Reading a helical interface: a minibinder against a Chloroflexota transposase

Target, a transposase from Chloroflexota (possibly one domain of it): MQTVADYWVEQGIEQGIEQGIEQGIEQGIAQGLQETVLDILSVRFDDVPLEIEEAVVAVDDVDRLRYLRRQAVLAVELDEFASLLMKE
Starting binder, a 90-residue minibinder: SEKKNLKKLAKVLKTSFAKQFRKIAKAAGADDKDIEVVDKAAEKAPDGGFEEIFEYLYQNLSPKGRKYLRRLFYDDDLIDLLEEILERLN

A model of the two together, with the target as the first chain:
Amino acid sequence: MQTVADYWVEQGIEQGIEQGIEQGIEQGIAQGLQETVLDILSVRFDDVPLEIEEAVVAVDDVDRLRYLRRQAVLAVELDEFASLLMKE
Amino acid sequence: SEKKNLKKLAKVLKTSFAKQFRKIAKAAGADDKDIEVVDKAAEKAPDGGFEEIFEYLYQNLSPKGRKYLRRLFYDDDLIDLLEEILERLN
């Protein structure tokens, strides 16, 4: 993977990215992560309470969403995930 | 069963990869041809290997589409998580 990643970074630098496109990309990444977290919870726990769904959709930080995605897979029970979701 | 749930999770993570590409491509103003490539990759994701899907995108996306693909390379956590799930399946 590292060799392909190096090649893509070099190609991308030459073309540049406008500010408006960058904001759209970040929003797209965050929305995709929110959907992924909820999909994982549905597979594991079937019913996801509305309050948890609303809290996940309210998270817009990509790094926190990646953390939550990992915890959605690893948490033993839904309550454990909910506690992690509600922490500052 | 535990193995059945792990297979579903692996499928979700592969599909998530393709879905993120689609959202990135749309946000970047990708043309219809690149969107079709991304949609085809998403169709293959549940059954394909991660490298196979990535190579398909690389070979078939325009130069502009390839530029945005690198945004997902910084998602090392997704790769690690998928590897953990696949290891538990064996």
């Amino acid at each position: 993977m590292q060799t392909v990643a190096d090649y893509w970074v070099e190609q991308g630098i030459e073309q540049g990215i406008e500010q408006g496109i960058e904001q759209g990309i970040e929003q797209g990444i965050a929305q995709g992560l929110q959907e992924t977290v909820l999909d994982i919870l549905s597979v594991r726990f079937d019913d996801v309470p509305l309050e948890i769904e609303e809290a996940v959709v309210a998270v817009d930080d990509v790094d926190r969403l990646r953390y939550l995605r990992r915890q959605a897979v690893l948490a033993v029970e839904l309550d454990e995930f909910a506690s992690l979701l509600m922490k500052e | 069963s535990e193995k059945k749930n792990l297979k579903k999770l692996a499928k979700v993570l592969k599909t998530s990869f393709a879905k993120q590409f689609r959202k990135i491509a749309k946000a970047a103003g990708a043309d219809d041809k690149d969107i079709e490539v991304v949609d085809k990759a998403a169709e293959k994701a549940p059954d394909g290997g991660f490298e196979e899907i990535f190579e398909y995108l690389y070979q078939n996306l325009s130069p502009k589409g390839r530029k945005y693909l690198r945004r997902l390379f910084y998602d090392d956590d997704l790769i690690d998580l998928l590897e953990e799930i696949l290891e538990r399946l064996n």

The target offered a helical surface with two characters. One was greasy: Ile21, Ile25 and Ile29 ran along a helix with Gly24, Gly28 and Gly32 between them, followed by Leu33, Ile40 and Val43, with Val73 and Leu74 on a separate stretch. The other was charged, with acids at Glu22, Glu35 and Asp39 and a basic cluster at Arg66, Arg69 and Arg70.

The starting binder met this surface mainly with its helix 1. Its Leu9 lay against the target's Ile40, Val43 and Arg44, its Ile24 against Ile25 and Ile29, and its Ala27 against Gly24. Binder Lys19 and Lys23 paired with the target's Asp39 and Glu35. From helices 4 and 5, binder Asp75, Asp77 and Glu84 faced the target's arginines, while Leu81 and Ile85 reached Val73.

Every structure and every binding effect described here was computed, not measured. In each round one or more edits were made to the best design so far, called the reference, and an edited design replaced it only if it was predicted to bind better.

The first round combined D77N and L78F, both on helix 5. The predicted effect on affinity was none. Asp77 of the starting binder had formed salt bridges with the target's Arg69 and Arg70; Asn77 kept only a hydrogen bond to Arg69. Leu78 had packed against Arg69, and Phe78 made only slight contact there. Losing a negative charge beside two arginines would normally be expected to cost something, but the prediction showed no net loss, and the contacts do not say what made up for it. The starting design stayed as the reference.

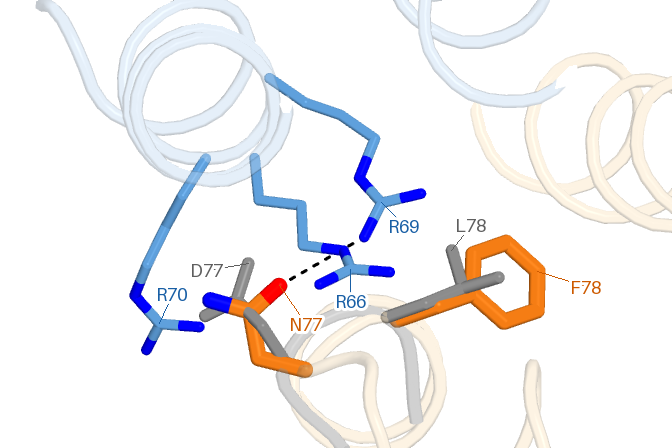
Close-up of D77N and L78F with the target's Arg66, Arg69 and Arg70; the old side chains are gray, the new ones orange and the target's residues blue. In every panel, a dashed line is a polar contact in that particular model; some don't hold up in repeat predictions, and the text doesn't count them.

The next round joined L13W and A27Y on helix 1 with F73L on helix 4. The predicted ranking placed this variant below the reference. Before the edits, binder Leu13 sat at the edge of the target's Thr36 and Ile40, Ala27 packed against Gly24, and Phe73 had no lasting contact with the target. None of the three new side chains could be placed with confidence, so their contacts cannot be compared. One plausible inference is that the two large aromatic rings were hard to fit into a closely packed helix face, but the round does not separate the edits. The reference was unchanged.

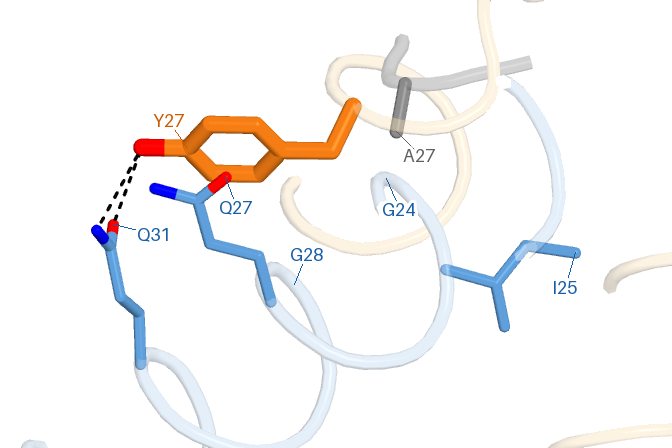
Close-up of A27Y with the target's Gly24, Ile25, Gln27, Gly28 and Gln31.

V12I on helix 1 was then paired with D75E on helix 4. Predicted affinity went up, and the double variant became the reference. Binder Val12 had touched only the target's Asp39; Ile12 kept that contact and added Val43. Asp75 had formed salt bridges with Arg66 and Arg69, whereas Glu75 was modelled with a hydrogen bond from its backbone to Arg66. The neighboring binder Asp76 gained a salt bridge with Arg66, while Lys19 lost its own with Asp39. The extra nonpolar contact from the larger Ile12 may have helped, though the share of each edit is unknown.

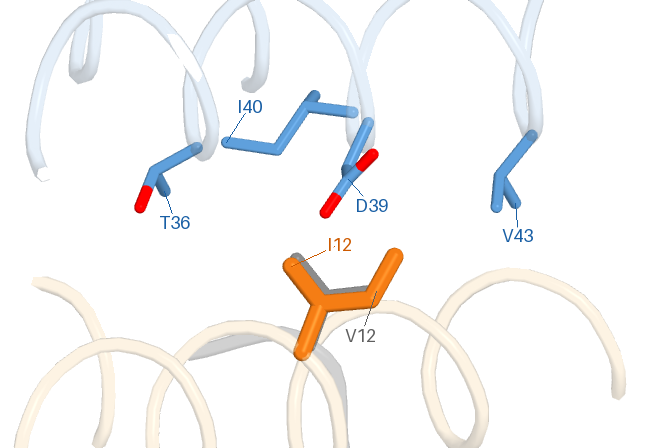
Close-up of V12I with the target's Thr36, Asp39, Ile40 and Val43.

Three helix 1 edits followed together: L9I, K23Y and I24A. The binder was predicted likely to be tighter than the reference, and all three were carried forward. Ile9 kept the contacts of Leu9 with the target's Ile40 and Arg44 but gave up Val43. Lys23 had packed on Gly28 and paired with Glu35; Tyr23 lay across Gly28, Gln31, Gly32 and Glu35 and formed a hydrogen bond to Glu35. Ala24 exchanged a contact with Ile29 for one with Gly28 and kept Ile25. A likely contributor is the broad aromatic ring of Tyr23, which covered more of the target while still meeting the acid with a polar group.

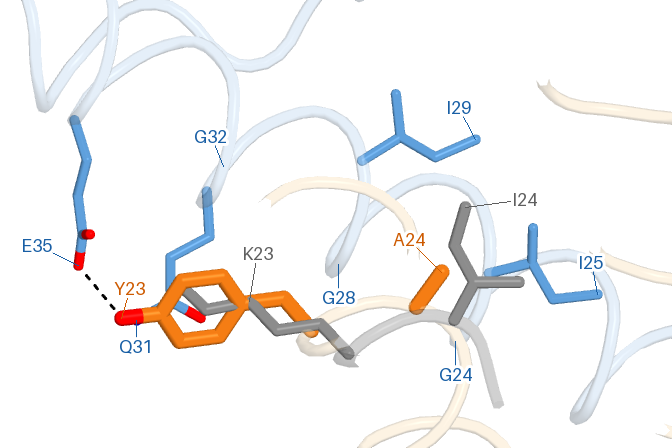
Close-up of K23Y and I24A with the target's Gly24, Ile25, Gly28, Ile29, Gln31, Gly32 and Glu35.

Y23G on helix 1 was next tried with R71E on helix 4 and I85M on helix 5. Adding these edits to the binder was predicted to make binding weaker. Gly23 lost nearly everything Tyr23 had held, leaving only faint contact with the target's Gly28 and Ile29. Binder Arg71 had formed a salt bridge with the target's Glu22; Glu71 made no lasting contact. Met85 still packed on Val73, as Ile85 had. The loss of the ring at 23 and the placing of an acid near Glu22 are both reasonable suspects, but they were not tested apart. The edits were dropped.

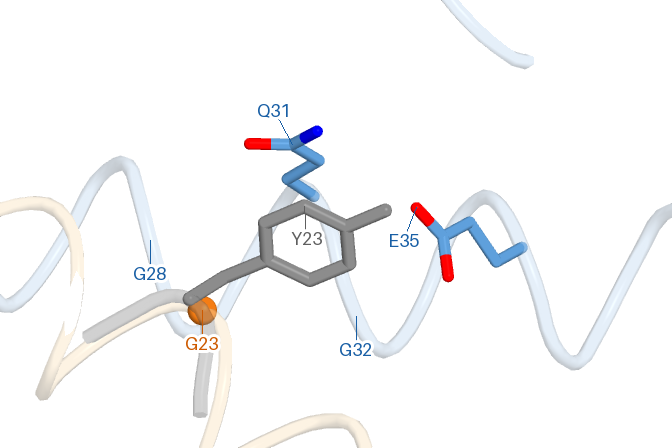
Close-up of Y23G with the target's Gly28, Gln31, Gly32 and Glu35.

A single edit on helix 4, Y68L, came next. Introducing it was predicted to raise binding to the target, and it joined the reference. The result was instructive because the direct contacts shrank: binder Tyr68 had packed on the target's Ile21 and Ile25, while Leu68 only grazed Ile25. Binder Ala27 and Ala28 both picked up contact with Ile25, and Ile9 lost its contact with Ile40. Since this edit stood alone, the predicted gain belongs to it, but the contacts do not clearly explain it.

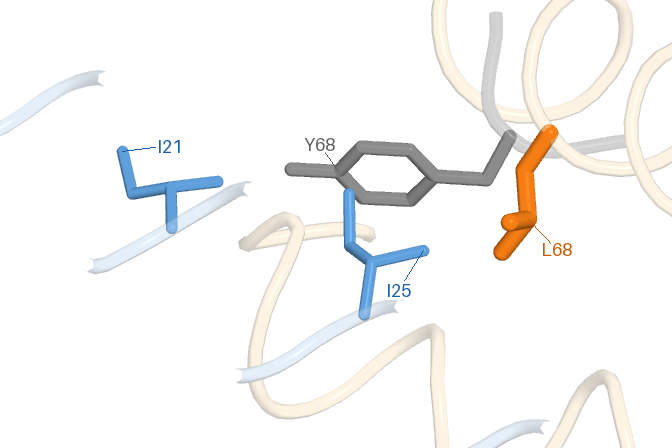
Close-up of Y68L with the target's Ile21 and Ile25.

Q20Y and A24V, both on helix 1, were then added together. The predicted effect on affinity was strongly detrimental. Binder Gln20 had touched the target's Ile29, Gly32 and Leu33; Tyr20 kept the last two and gained a hydrogen bond to Arg69. Val24 kept the contacts of Ala24 with Ile25 and Gly28 and added Ile29. Judged by these contacts alone, the variant looked sound. Both new side chains were larger, so crowding along the helix is a possible cause, though not a demonstrated one. The reference stood.

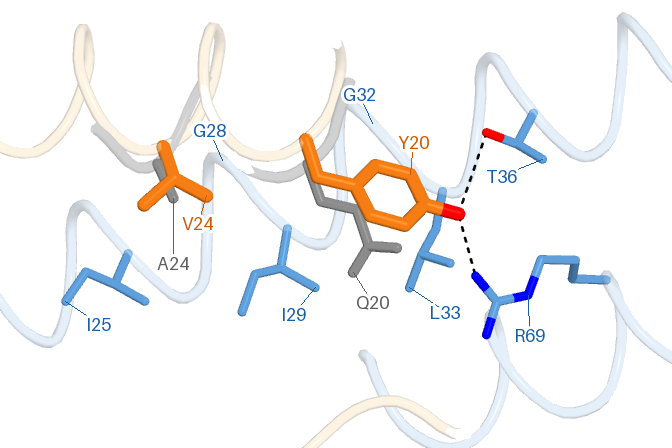
Close-up of Q20Y and A24V with the target's Ile25, Gly28, Ile29, Gly32, Leu33, Thr36 and Arg69.

The following round put N5T and S16G on helix 1. The predicted ranking placed the pair above the reference, and both edits were kept. On paper they removed contacts. Binder Asn5 had packed on the target's Val43, and Thr5 only brushed Val43 and Arg44. Ser16 had made hydrogen bonds to Thr36 and Arg69, and Gly16 made neither. Elsewhere, binder Ile9 regained Ile40 and Ile12 regained Val43. Those nonpolar contacts may have offset the lost hydrogen bonds, but this is a tentative reading, and the two edits cannot be ranked against each other.

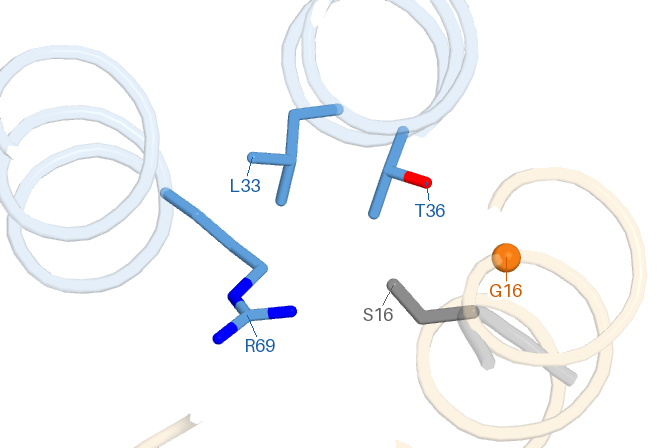
Close-up of S16G with the target's Leu33, Thr36 and Arg69.

On helix 5, L78Q was combined with R88Y. Predicted affinity went down. Binder Leu78 had been only near the target's Arg69, and Gln78 formed a hydrogen bond to it. Arg88 had been at the fringe of Leu74, and Tyr88 had no lasting contact. A hydrogen bond was gained and little was visibly lost, so the contacts do not account for the decline. The reference was retained.

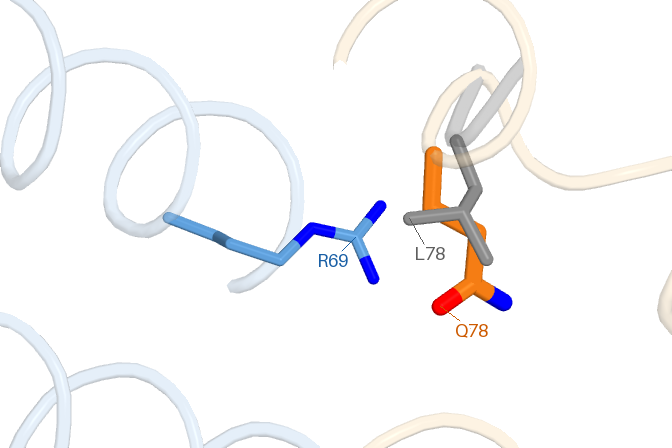
Close-up of L78Q with the target's Arg69.

Helix 1 then received Q20W and A27M. The binder was predicted likely to be looser than the reference. Trp20 kept Ile29 of the target and took up Gly32, but lost the contact Gln20 had made with Leu33. Met27 stayed against Gly24, as Ala27 had. Away from the edits, binder Lys19 lost its salt bridge with Asp39, and Glu75 lost the one it had come to form with Arg66. Fewer charge pairs may have been part of the cost. Neither edit was kept.

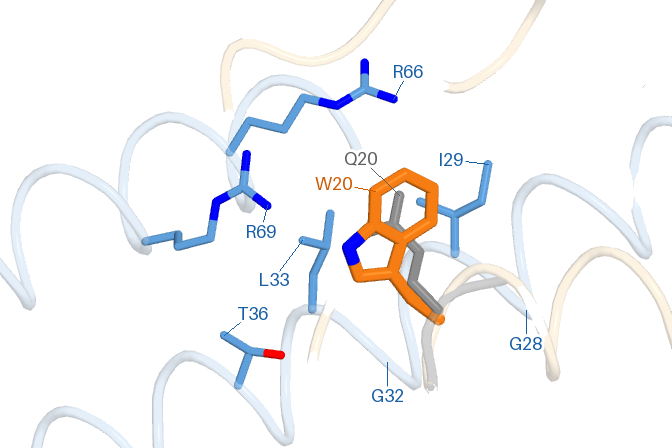
Close-up of Q20W with the target's Gly28, Ile29, Gly32, Leu33, Thr36, Arg66 and Arg69.

L13M on helix 1 was tested with D76A in the loop before helix 5. Adding them to the binder was predicted to make binding much weaker. Met13 still packed on the target's Arg69, as Leu13 had. Asp76, by contrast, had formed salt bridges with Arg66 and Arg69, and Ala76 made no lasting contact. The backbone hydrogen bond from binder Glu75 to Arg66 also vanished. The likeliest reason is the removal of a negative charge facing two arginines, though L13M was never tried without D76A. The reference did not change.

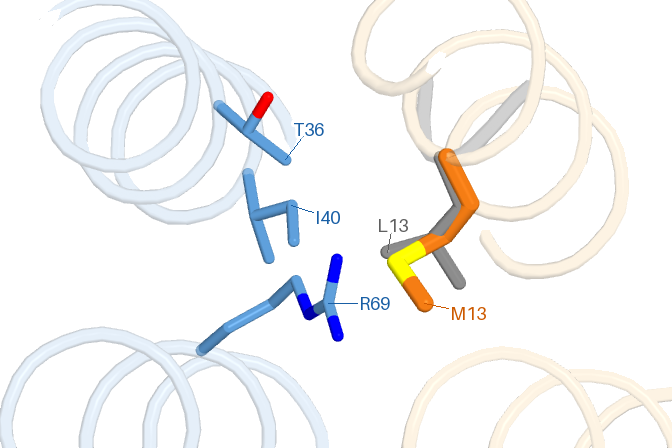
Close-up of L13M with the target's Thr36, Ile40 and Arg69.

Three conservative edits were grouped next: T5V and A27G on helix 1, and L72M on helix 4. Introducing them was predicted to leave binding to the target intact. Val5 stayed at the margin of the target's Val43 and Arg44, just as Thr5 had. Met72 kept the contact of Leu72 with Ile29. Gly27 replaced the packing of Ala27 on Gly24 with light touches on Ile21, Gly24 and Ile25. The contacts had changed little, which fits a level result. With no gain, the set was not adopted.

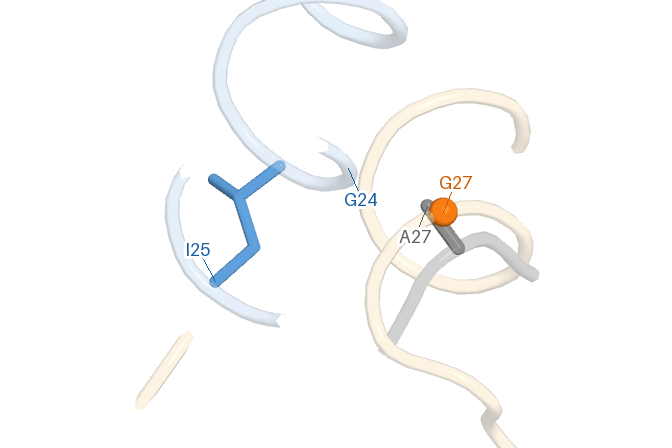
Close-up of A27G, made alongside T5V and L72M, with the target's Gly24 and Ile25.

K8Q and A27K on helix 1 made up the following round. The predicted effect on affinity was none. Gln8 packed on the target's Val43 as Lys8 had, and Lys27 packed on Gly24 as Ala27 had. One positive charge was removed and another added, and neither Lys8 nor Lys27 was modelled in a salt bridge with the target. That would be consistent with little net change. The reference stayed in place.

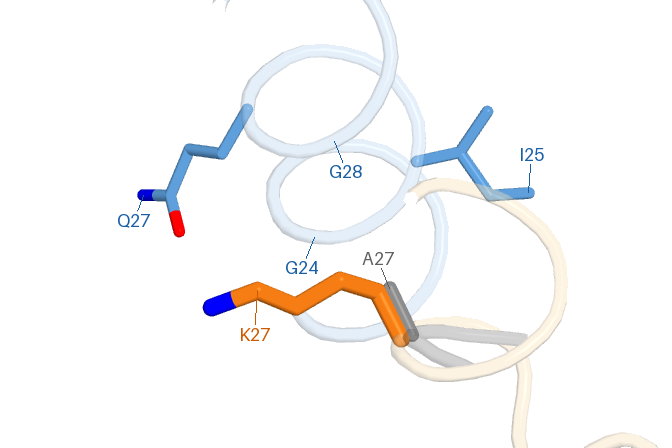
Close-up of A27K with the target's Gly24, Ile25, Gln27 and Gly28.

A27G was then made on its own. The predicted ranking placed it level with the reference. Gly27 again gave up firm packing on the target's Gly24 for faint contact with Gly20, Ile21, Gly24 and Ile25, while binder Ala24 and Leu68 moved into contact with Ile25. Alanine has only a methyl group to lose, so a small effect is unsurprising. Ala27 was kept.

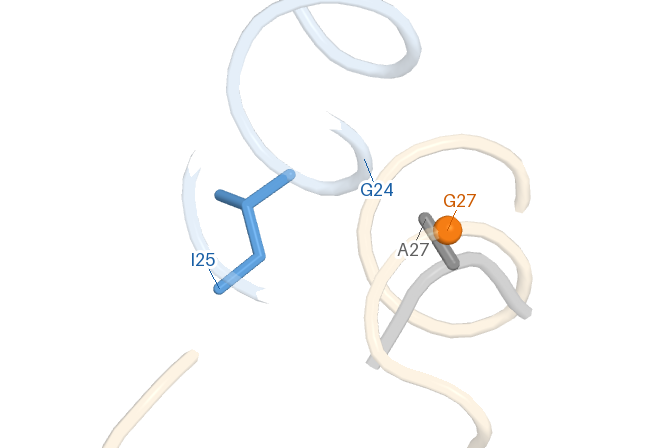
Close-up of A27G, made alone, with the target's Gly24 and Ile25.

Another single edit, L81G, tested helix 5. Predicted affinity went down. Binder Leu81 had packed on the target's Arg70 and Val73, and Gly81 made no lasting contact with either. With no other edit involved, the decline can be assigned to this position, and the loss of a nonpolar side chain beside Val73 is the natural inference. Leu81 remained in the reference.

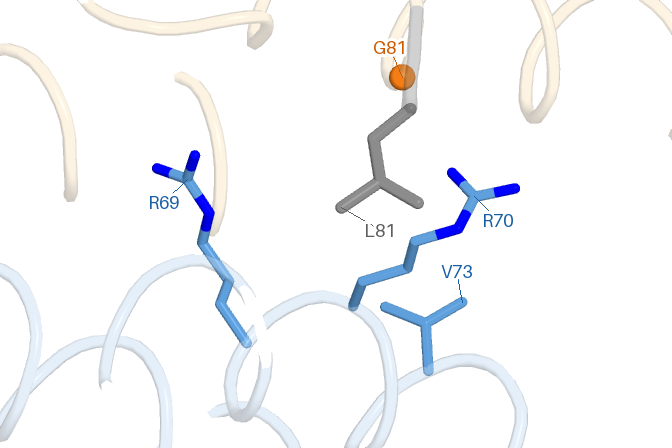
Close-up of L81G with the target's Arg69, Arg70 and Val73.

I9P on helix 1 was paired with L81K on helix 5. The binder was predicted likely to be much looser than the reference. Ile9 had packed on the target's Ile40, Arg44 and Val73, and Pro9 held none of them. Lys81 barely reached Arg70 and lost Val73. The damage spread further, as binder Asp77 lost its salt bridges with Arg69 and Arg70, and Glu84 lost its own with Arg70. Proline fits poorly inside a helix, which probably contributed, but L81K could also have done harm. Both edits were rejected.

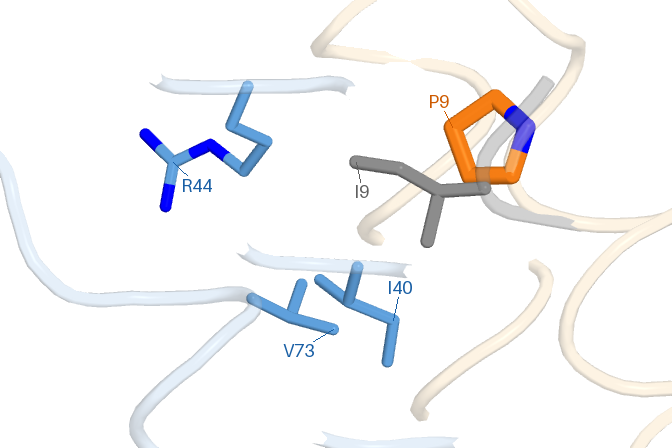
Close-up of I9P with the target's Ile40, Arg44 and Val73.

Q20I and A27I placed two branched nonpolar side chains on helix 1. Adding them to the binder was predicted to make binding weaker. Yet Ile20 kept the target's Ile29 and Leu33 and added Gly32, and Ile27 kept Gly24 and added Ile25. The losses lay elsewhere: the salt bridge of binder Lys19 with Asp39, and the backbone hydrogen bond of Glu75 to Arg66. Those lost polar contacts may have outweighed the added greasy ones. The reference was left as it was.

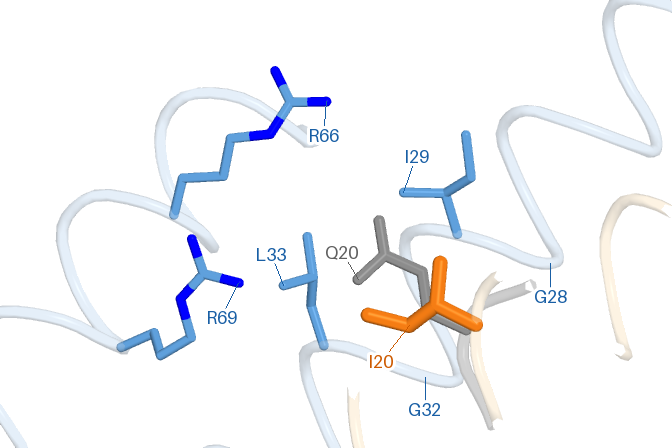
Close-up of Q20I with the target's Gly28, Ile29, Gly32, Leu33, Arg66 and Arg69.

L89I, near the end of helix 5, was tried alone. Introducing it was predicted to leave binding to the target intact. Neither binder Leu89 nor Ile89 had any lasting contact with the target, and the two side chains are close in size and polarity, so little change would be expected. Leu89 was retained.

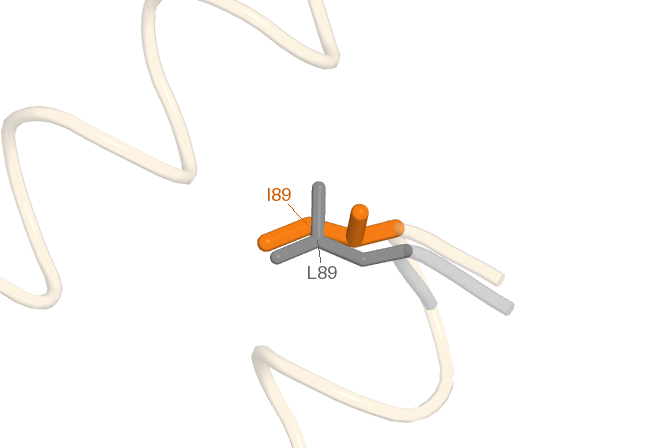
Close-up of L89I, with no target residue close enough to be drawn.

Y23K and A28F were then combined on helix 1. The predicted effect on affinity was detrimental. Lys23 kept contact with the target's Gly28, Gln31 and Gly32 and formed a salt bridge with Glu35, in place of the hydrogen bond and packing of Tyr23. Phe28 packed on Ile21 as well as Ile25, where Ala28 had touched only Ile25. The loss of the aromatic ring at 23 may explain the decline, since a charge pair with Glu35 was still present, but the bulk of Phe28 cannot be excluded. The reference was unchanged.

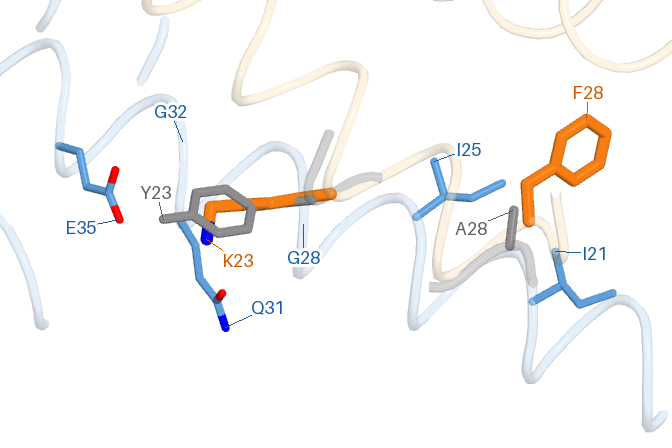
Close-up of Y23K and A28F with the target's Ile21, Ile25, Gly28, Gln31, Gly32 and Glu35.

The best design overall was therefore the one reached with N5T and S16G, carrying L9I, V12I, K23Y, I24A, Y68L and D75E from earlier rounds. It was predicted to bind far better than the starting design, and its interface was modelled with confidence.

Best design: SEKKTLKKIAKILKTGFAKQFRYAAKAAGADDKDIEVVDKAAEKAPDGGFEEIFEYLYQNLSPKGRKLLRRLFYEDDLIDLLEEILERLN

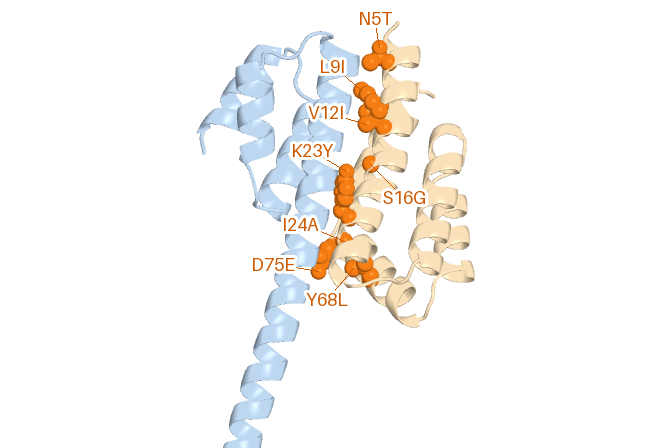
The whole final complex, with the target pale blue, the binder pale orange and the side chains that differ from the start shown as orange spheres.

What does this target want from a binder? The predictions favor a helix 1 that is nonpolar where it meets the target's Ile40 and Val43, with isoleucine at binder positions 9 and 12, and no proline at 9. At position 23 they favor tyrosine, which spans Gly28 to Glu35; glycine and lysine there both fell in variants carrying other edits. Small residues suit the stretch facing Gly24 and Ile25. Ala24 arrived with a gain, and Ala27 could become glycine at no predicted cost. Bulkier nonpolar or aromatic residues at 24, 27 and 28 appeared only in variants that declined, always with company. Gln20 is best left alone for the same reason, since tyrosine, tryptophan and isoleucine all came with losses.

On the other side of the interface, the target's Arg66, Arg69 and Arg70 call for acids. Glu75, Asp76 and Glu84 fill that role in the final model, and losing Asp76 coincided with a large predicted drop. Asp77 also pairs with these arginines, but asparagine there came out level, so its charge looks less critical. Binder Arg71 suits the target's Glu22, and Lys19 suits Glu35 and Asp39. Leu81 should stay nonpolar to cover Val73, the clearest of these lessons because glycine was tested there alone. Y68L, also tested alone, and S16G, tested with N5T, add a caution: fewer visible contacts did not always mean weaker predicted binding.